Engineer: The target is a YCII-related domain-containing protein, and the binder is a nanobody. These are the sequences, each numbered straight along its own chain.
Target: MARYMLSVHSREGEVREPPTEEEMQRSHAQLGVIEREMAAEGAWVFSARLHEAGTATVVRMSGDEVLTTDGPFAESKDHLGGFYLIEAADLDAALGWAAKVTAAIGVPIEVRPLAGFADEPRA
Starting nanobody: EVKLVESGGGLVQPGGSLRLSCAASGSISSFFAIGWYRQTPGKQRDLVADISRDDYTYYGDSVKGRFTISRDNTKNTVYLQMNSLKPEDTAVYYCYGGALIRFDYWGQGTQVTVSS

Backbone model:
Amino acid sequence: MARYMLSVHSREGEVREPPTEEEMQRSHAQLGVIEREMAAEGAWVFSARLHEAGTATVVRMSGDEVLTTDGPFAESKDHLGGFYLIEAADLDAALGWAAKVTAAIGVPIEVRPLAGFADEPRA
Amino acid sequence: EVKLVESGGGLVQPGGSLRLSCAASGSISSFFAIGWYRQTPGKQRDLVADISRDDYTYYGDSVKGRFTISRDNTKNTVYLQMNSLKPEDTAVYYCYGGALIRFDYWGQGTQVTVSS
Repeated sequence: MARYMLSVHSREGEVREPPTEEEMQRSHAQLGVIEREMAAEGAWVFSARLHEAGTATVVRMSGDEVLTTDGPFAESKDHLGGFYLIEAADLDAALGWAAKVTAAIGVPIEVRPLAGFADEPRA
Repeated sequence: EVKLVESGGGLVQPGGSLRLSCAASGSISSFFAIGWYRQTPGKQRDLVADISRDDYTYYGDSVKGRFTISRDNTKNTVYLQMNSLKPEDTAVYYCYGGALIRFDYWGQGTQVTVSS
């Protein structure tokens, strides 16, 4: 068993046509079914949604000083917006889940294996 | 169909209080988080407060200790109790719901004006 992050990104400054209320309700219902299926098969570990990239703050060292800077870390215009953390037998199984998600919401899903996982801080 | 409708805005003197309500037409338990942003003319929307599906609360630094967010799932309503109001709190307040890993719902906004 391995863990994978299925993530959606949003593009900074992109103007896109909002979905109709009907499209929104359908996508919402489809994702609900997928999440329940994940849970029923023991695939769901965690999910989260991030606020927009403009709410981010970067903390770094500059010489001996700690500096904080408003805005996201990445220079890219694409920023992480939300994700599922799942457990699956292999990448093919994780891609199966990602296919269901992208079909429901109409946007690309990045599938990325976790190198490790810890649910407690180190002593 | 999911709609968010704000109410409770108005004019208030500095130091006063207001209570905003956000009524949802669908179940608010389907949101990862629901809460409030505010916007002044010419500026980006600022996150004021939200409450997660499992009752974790987040407050913006400028309102922490003065504002309280709460949720009533039986009424599908989120409340923002705003105390010790300052002129800097003057803004349009938008109810916000983050549903799914991607979709956002927004209300139409309610004006809050704090002035003597």
Which part of the target is in play?

Analyst: A patch where helix, strand and loop meet. The target's E21, M24, Q25, H28, L31 and E35 lie on helices, S47, A48, R49, G82, F83 and Y84 on strands, and H51 and E52 in a loop. Every structure here, and every effect on binding, is computed from a structure prediction model's scoring of the interface; none is measured. The starting nanobody is the first reference, and its modelled placement isn't confident, so its contacts can't be read reliably.

Engineer: Start in CDR3, the nanobody's longest binding loop. What's the verdict on A99Q?

Analyst: Neutral. Predicted binding is unchanged, so A99 stays in the reference. In the model, Q99 hydrogen-bonds to the target's H28 and rests against it, while its backbone hydrogen-bonds to R49. With no reliable pose for A99, there is no fair before-and-after.

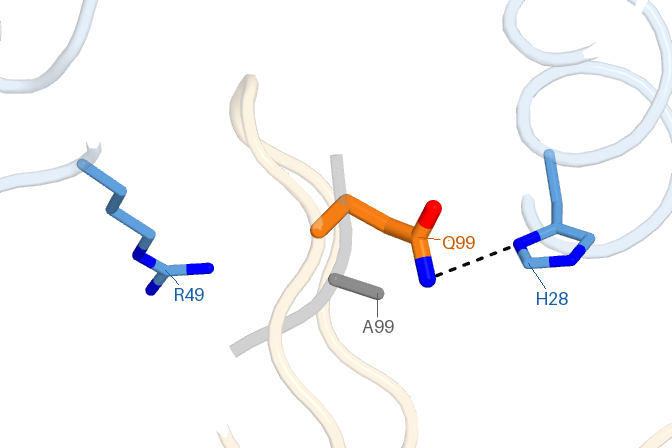
Close-up of A99Q with the target's H28 and R49; the old side chain is gray, the new one orange and the target's residues blue. Only one of the repeated predictions is pictured each time, with dashes for its possible hydrogen bonds; some don't hold up in repeat predictions, and the text doesn't count them.

Engineer: So if I introduce D50K in CDR2 together with I101V in CDR3, does predicted binding go down?

Analyst: Yes, it's predicted to drop, and the reference keeps D50 and I101. Neither the old nor the new residues have a trustworthy pose, so the contacts don't explain the loss. Since the swaps came together, neither can be singled out.

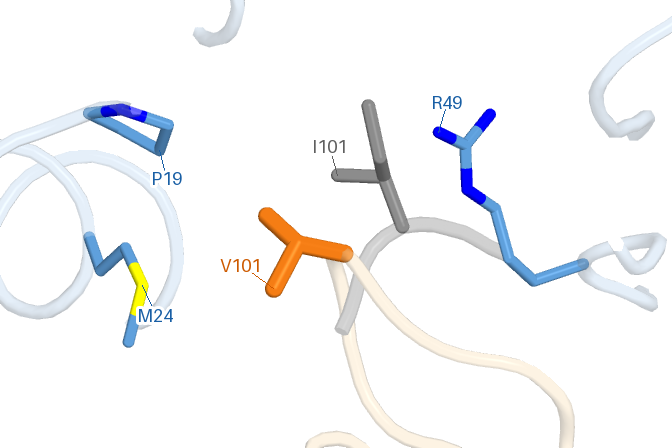
Close-up of I101V, with the old binder laid onto the new pose, near the target's P19, M24 and R49.

Engineer: If I101Y and R102Q, neighbours in CDR3, went into the binder, would the complex be more or less stable?

Analyst: About equally stable, by prediction, so both original residues stay. Isoleucine becomes a larger aromatic and arginine loses its charge, but no confident contacts show what either change does.

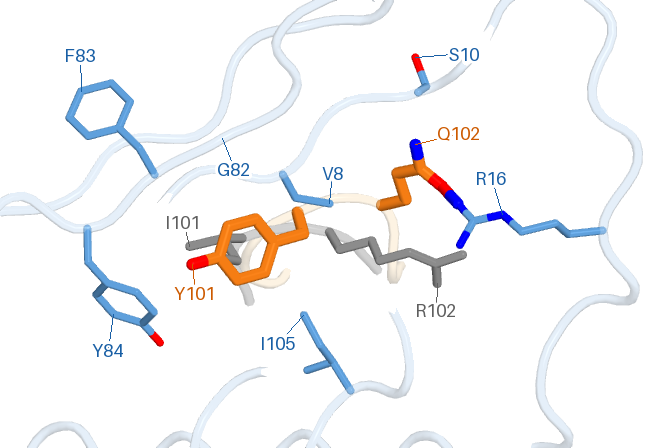
Close-up of I101Y and R102Q with the target's V8, S10, R16, G82, F83, Y84 and I105.

Engineer: Say whether D104N, also in CDR3, raises predicted binding.

Analyst: It doesn't; modelled binding is flat, and D104 stays. The swap removes a negative charge at nearly constant size. Neither version is placed confidently, so what the charge does can't be judged from this design.

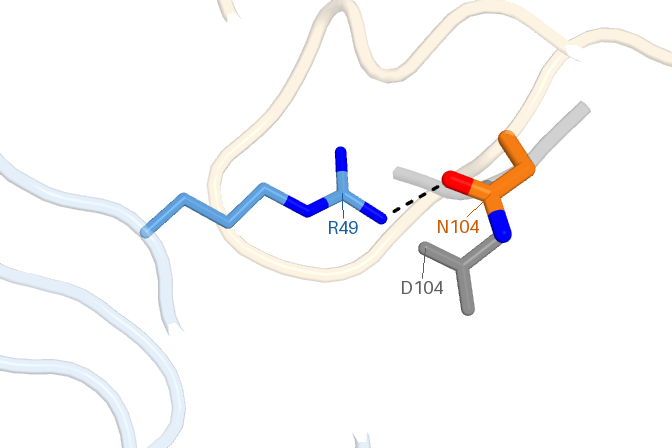
Close-up of D104N with the target's R49.

Engineer: What does L100R, in the middle of CDR3, do to the predicted strength of the complex?

Analyst: Strengthens it, and R100 joins the reference. L100 had no reliable contacts. R100 forms a salt bridge with the target's E35, hydrogen-bonds to H28 and lies against H28, L31 and E35. The target's R36 is close by with the same charge, a possible cost. The likely reason for the gain is the pairing of opposite charges with E35.

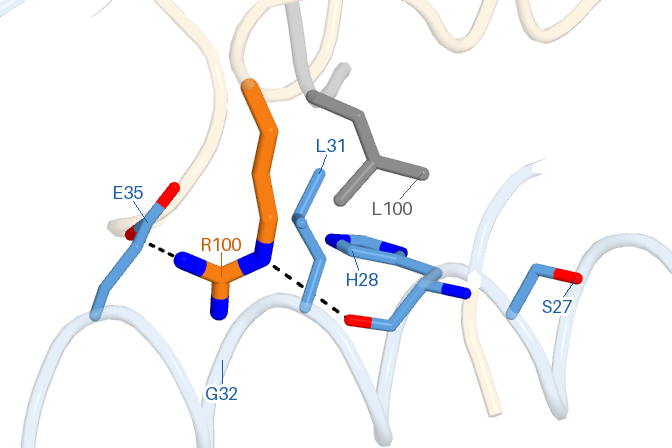
Close-up of L100R with the target's S27, H28, L31, G32 and E35.

Engineer: With R100 in place, what's the verdict on F32R in CDR1 plus D50E in CDR2?

Analyst: Unfavourable, with weaker predicted binding; F32 and D50 stay. F32 lies against the target's S47, A48 and R49. R32 hydrogen-bonds to S47 but keeps only R49 as a packing partner, and both are positively charged, which may hurt. E50 keeps D50's hydrogen bond to H51 and adds packing there, while the binder's R102 gains contact with V8. The swaps' separate effects remain unknown.

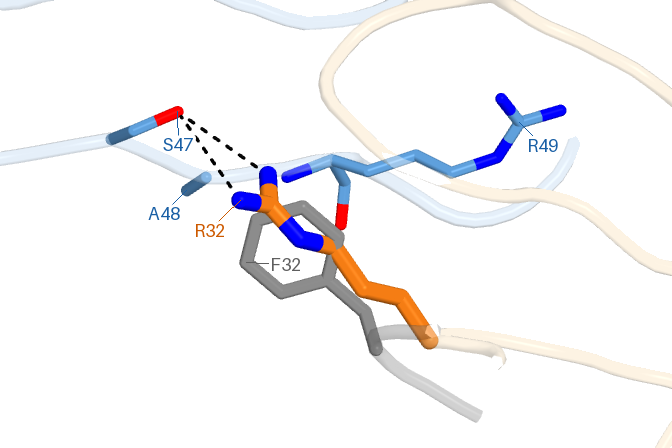
Close-up of F32R with the target's S47, A48 and R49.

Engineer: So if I introduce I101K, does predicted binding go down?

Analyst: Yes, it drops by a large margin in the model, and I101 stays. In the current reference, I101 nestles against the target's G82, F83 and Y84. K101 has no confident placement. A charged side chain probably suits that largely nonpolar spot poorly.

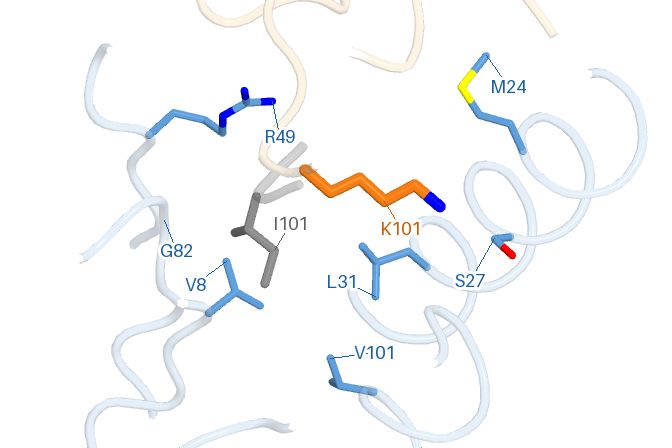
Close-up of I101K, with the variant laid onto the earlier design's pose, near the target's V8, M24, S27, L31, R49, G82 and V101.

Engineer: If D50E, G98N and R100L went in together, would the complex be more or less stable?

Analyst: Less stable, by prediction, so D50, G98 and R100 all stay. D50 hydrogen-bonds to the target's H51, G98 just grazes R49, and R100 holds its salt bridge with E35. None of the replacements has a reliable pose. Leucine can't form that salt bridge, a plausible part of the loss, but the three swaps aren't separated.

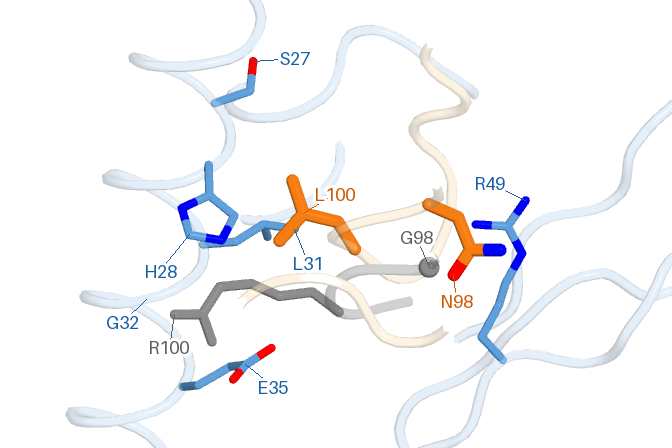
Close-up of R100L and G98N with the target's S27, H28, L31, G32, E35 and R49.

Engineer: Say whether Y105T, near the end of CDR3, raises predicted binding.

Analyst: It doesn't; modelled binding is flat, and Y105 stays. Y105 lies against the target's M24, Q25 and H28 and hydrogen-bonds to H28, whereas T105 only brushes E21 and Q25. Elsewhere, F103 gains Q25 but loses S27 and L31, and F32 loses S47. So much lost contact with no predicted penalty is something the contacts don't explain.

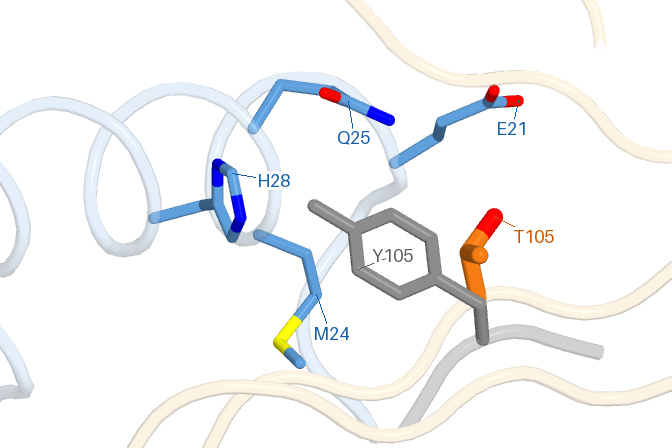
Close-up of Y105T with the target's E21, M24, Q25 and H28.

Engineer: I101Y came up earlier alongside R102Q. What does I101Y alone do to the predicted strength of the complex now?

Analyst: Weakens it, by a large margin, so I101 stays. Its contacts with the target's G82, F83 and Y84 give way to a tyrosine with no confident pose. The bulkier, more polar ring may not fit where isoleucine does. The earlier pair was tested on a reference that had no confident pose to lose.

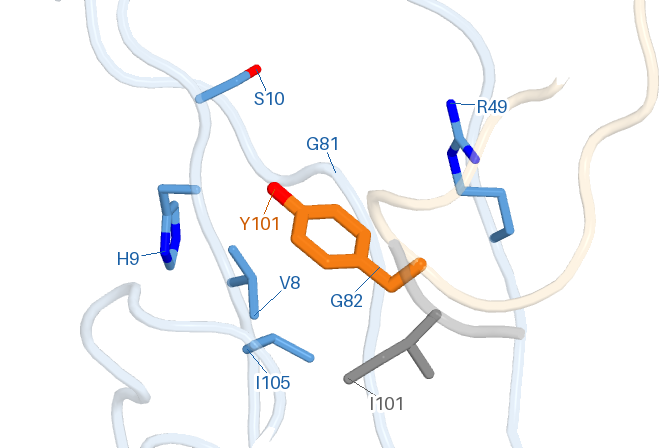
Close-up of I101Y with the target's V8, H9, S10, R49, G81, G82 and I105.

Engineer: What's the verdict on R53S in CDR2 with A99R and R102Y in CDR3?

Analyst: Favourable: predicted binding improves, and all three swaps join the reference. R99 adds a side-chain hydrogen bond to the target's H28, keeping A99's packing there and its backbone bond to R49. R102 touched only V107, while Y102 also covers V8 and I105, a nonpolar area where an aromatic ring plausibly helps. Position 53 has no steady contact either way. Y37 gains a hydrogen bond to H51 and E1 a contact with E21, while Y105 loses Q25 and its bond to H28, and V2 its backbone bond to Q25. The credit can't be divided.

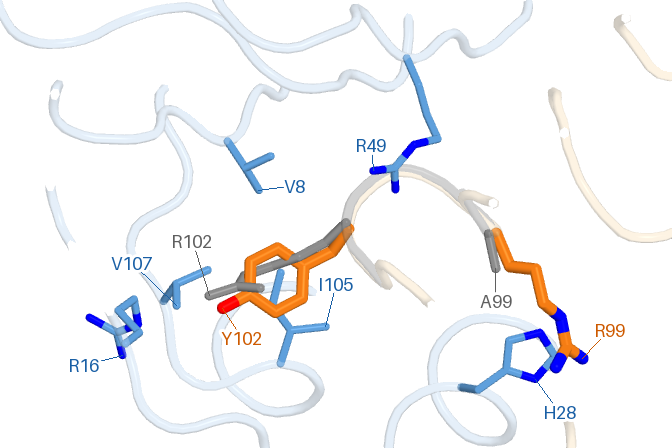
Close-up of R102Y and A99R with the target's V8, R16, H28, R49, I105 and V107.

Engineer: So if I introduce D104E, does predicted binding go down?

Analyst: Yes, it's expected to drop, and D104 stays. D104 forms a salt bridge with the target's R49. E104 has the same charge but only skims M24 and R49, and Y37 loses its hydrogen bond to H51. The extra length of glutamate probably spoils the pairing.

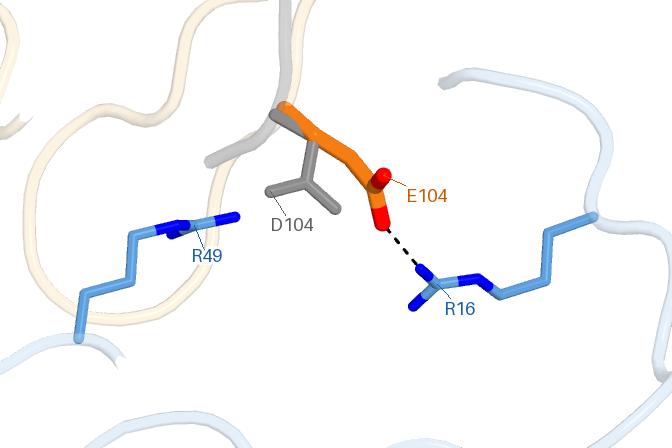
Close-up of D104E with the target's R16 and R49.

Engineer: If A33S in CDR1 and G98A in CDR3 went in, would the complex be more or less stable?

Analyst: More stable, by prediction, and both swaps join the reference. G98 only grazed the target's R49; A98 rests firmly against it. S33 lightly touches H51, where A33 had no steady contact. The small added side chain at 98 may help, but the swaps weren't tested apart.

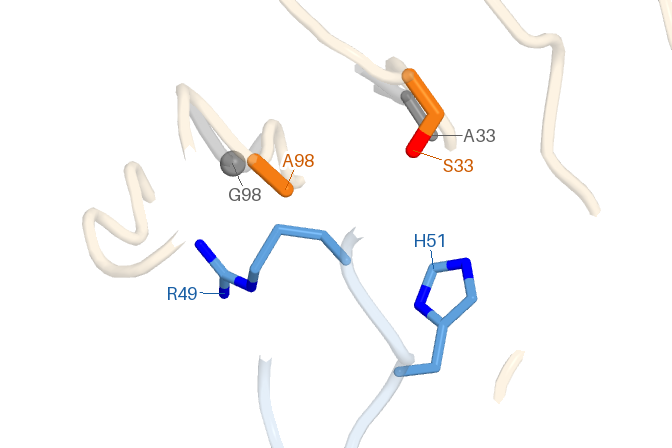
Close-up of G98A and A33S with the target's R49 and H51.

Engineer: Say whether I101F with Y102N raises predicted binding.

Analyst: It doesn't; it lowers it by a large margin in the model, and I101 and Y102 stay. I101 sits against the target's G82, F83 and Y84; Y102 covers V8, I105 and V107, with a backbone hydrogen bond to R49. Neither replacement has a confident pose. Small, polar N102 probably covers that nonpolar area poorly, though F101's share of the loss is unknown.

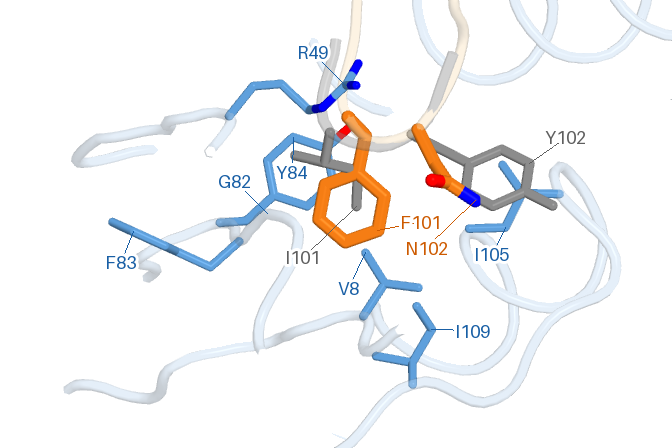
Close-up of I101F and Y102N with the target's V8, R49, G82, F83, Y84, I105 and I109.

Engineer: What does I101H do to the predicted strength of the complex?

Analyst: Weakens it, again by a large margin, so I101 stays. H101 leaves the target's G82, F83 and Y84 for H28 and L31, with a backbone bond to R49. Y96 loses its hydrogen bond to R49, and R100 loses its bonds to H28 and R49. A more polar side chain likely suits the isoleucine site less well.

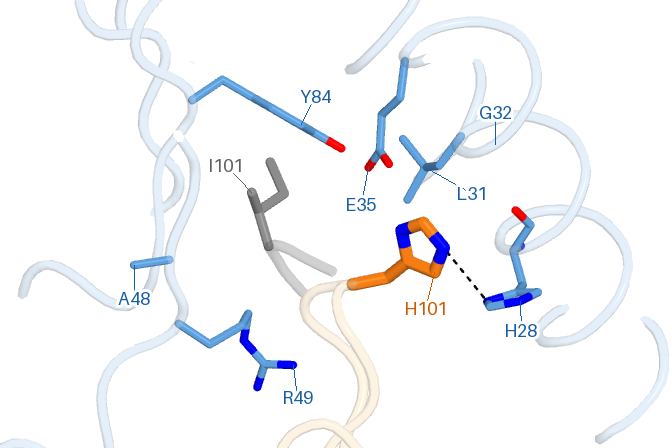
Close-up of I101H with the target's H28, L31, G32, E35, A48, R49 and Y84.

Engineer: What's the verdict on F32V in CDR1 plus R100W in CDR3?

Analyst: Unfavourable, with much weaker predicted binding; F32 and R100 stay. V32 keeps the target's R49 but loses S47 and A48. W100 still bonds to H28 and covers L31, G32 and E35, but, being uncharged, it can't form the salt bridge with E35. That probably matters, though the two swaps can't be separated.

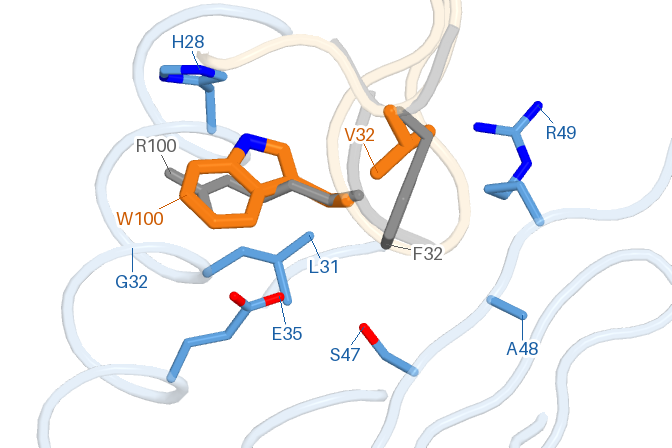
Close-up of R100W and F32V with the target's H28, L31, G32, E35, S47, A48 and R49.

Engineer: So if I introduce F103L in CDR3, does predicted binding go down?

Analyst: No, it's predicted to go up, and L103 joins the reference. F103 touched the target's M24, S27, H28, L31 and I105; L103 keeps only S27 and H28, plus the backbone bond to R49. R100 also loses its packing against H28, and Y102 its backbone bond to R49. Fewer contacts with a better prediction is a result the contacts don't explain.

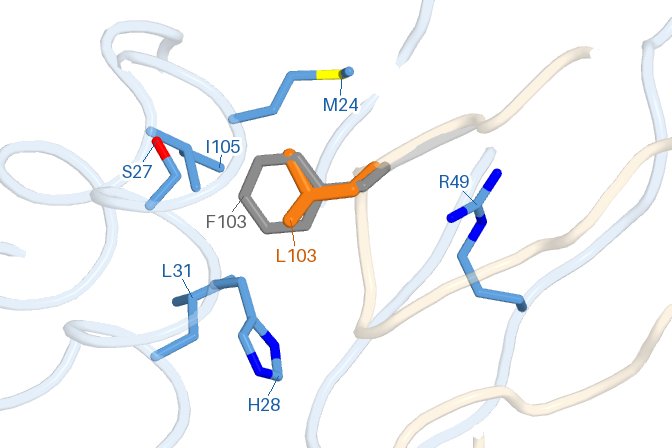
Close-up of F103L with the target's M24, S27, H28, L31, R49 and I105.

Engineer: If R100E went into the binder, would the complex be more or less stable?

Analyst: Far less stable, by prediction, so R100 stays. E100 still bonds to the target's H28, touches L31 and keeps the backbone bond to R49. The salt bridge with E35 is gone, and two negative charges now probably repel. R99 also loses its hydrogen bond to H28.

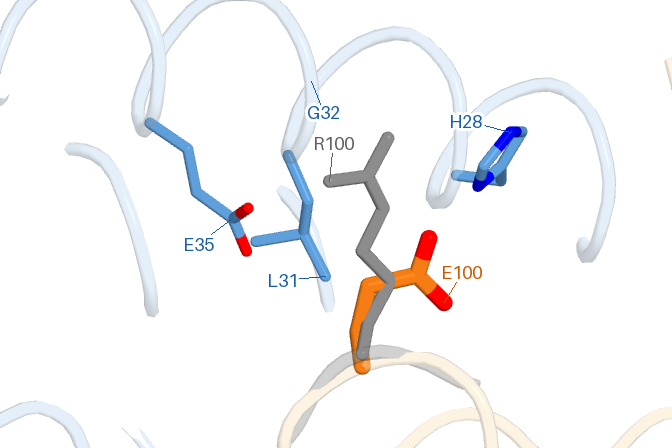
Close-up of R100E with the target's H28, L31, G32 and E35.

Engineer: Which design is best overall, then?

Analyst: The one carrying A33S, R53S, G98A, A99R, L100R, R102Y and F103L. It is predicted to bind far better than the start, and its modelled interface is confident.
Best design: EVKLVESGGGLVQPGGSLRLSCAASGSISSFFSIGWYRQTPGKQRDLVADISSDDYTYYGDSVKGRFTISRDNTKNTVYLQMNSLKPEDTAVYYCYGARRIYLDYWGQGTQVTVSS

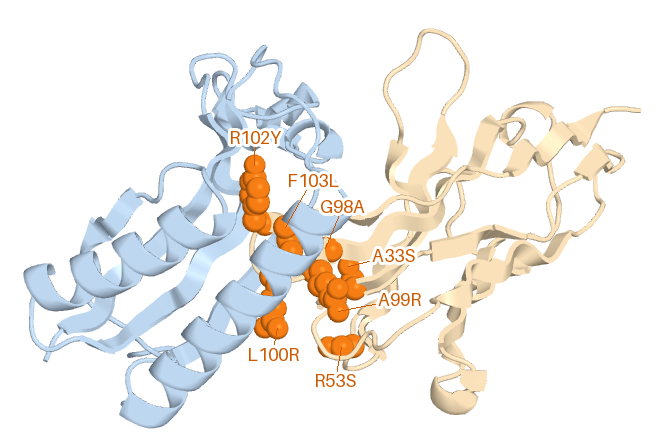
The whole final complex, with the target pale blue, the binder pale orange and the side chains that differ from the start as orange spheres.

Engineer: What does this target want from a binder?

Analyst: The predictions favor a CDR3 that mixes charge with nonpolar cover. Position 100 wants arginine, facing the target's E35: gaining it helps on its own, and glutamate there is strongly disfavored. Leucine and tryptophan also fare worse, though only alongside other swaps. Position 101 wants isoleucine against G82, F83 and Y84; lysine, tyrosine and histidine each cost a lot alone once the pose is confident.

At 104, aspartate is favored for its salt bridge with R49. Glutamate is worse, while asparagine was flat, but only against the unconfident start. Leucine beats phenylalanine at 103, for reasons the contacts don't show. Tyrosine at 102 and arginine at 99 look useful against the V8, I105 and V107 area and H28, but they arrived together. Alanine at 98 came with serine at 33, so its own value is also open.

Outside CDR3, keeping F32 against S47, A48 and R49, and D50 bonded to H51, is the safer choice, since every design that changed either is predicted to be worse, always with other swaps present. Position 105 seems more forgiving. K3 with E21 and R45 with E52 add modelled salt bridges that no swap tested. Above all, the predictions advise against putting a negative charge beside E35 or replacing the isoleucine at 101.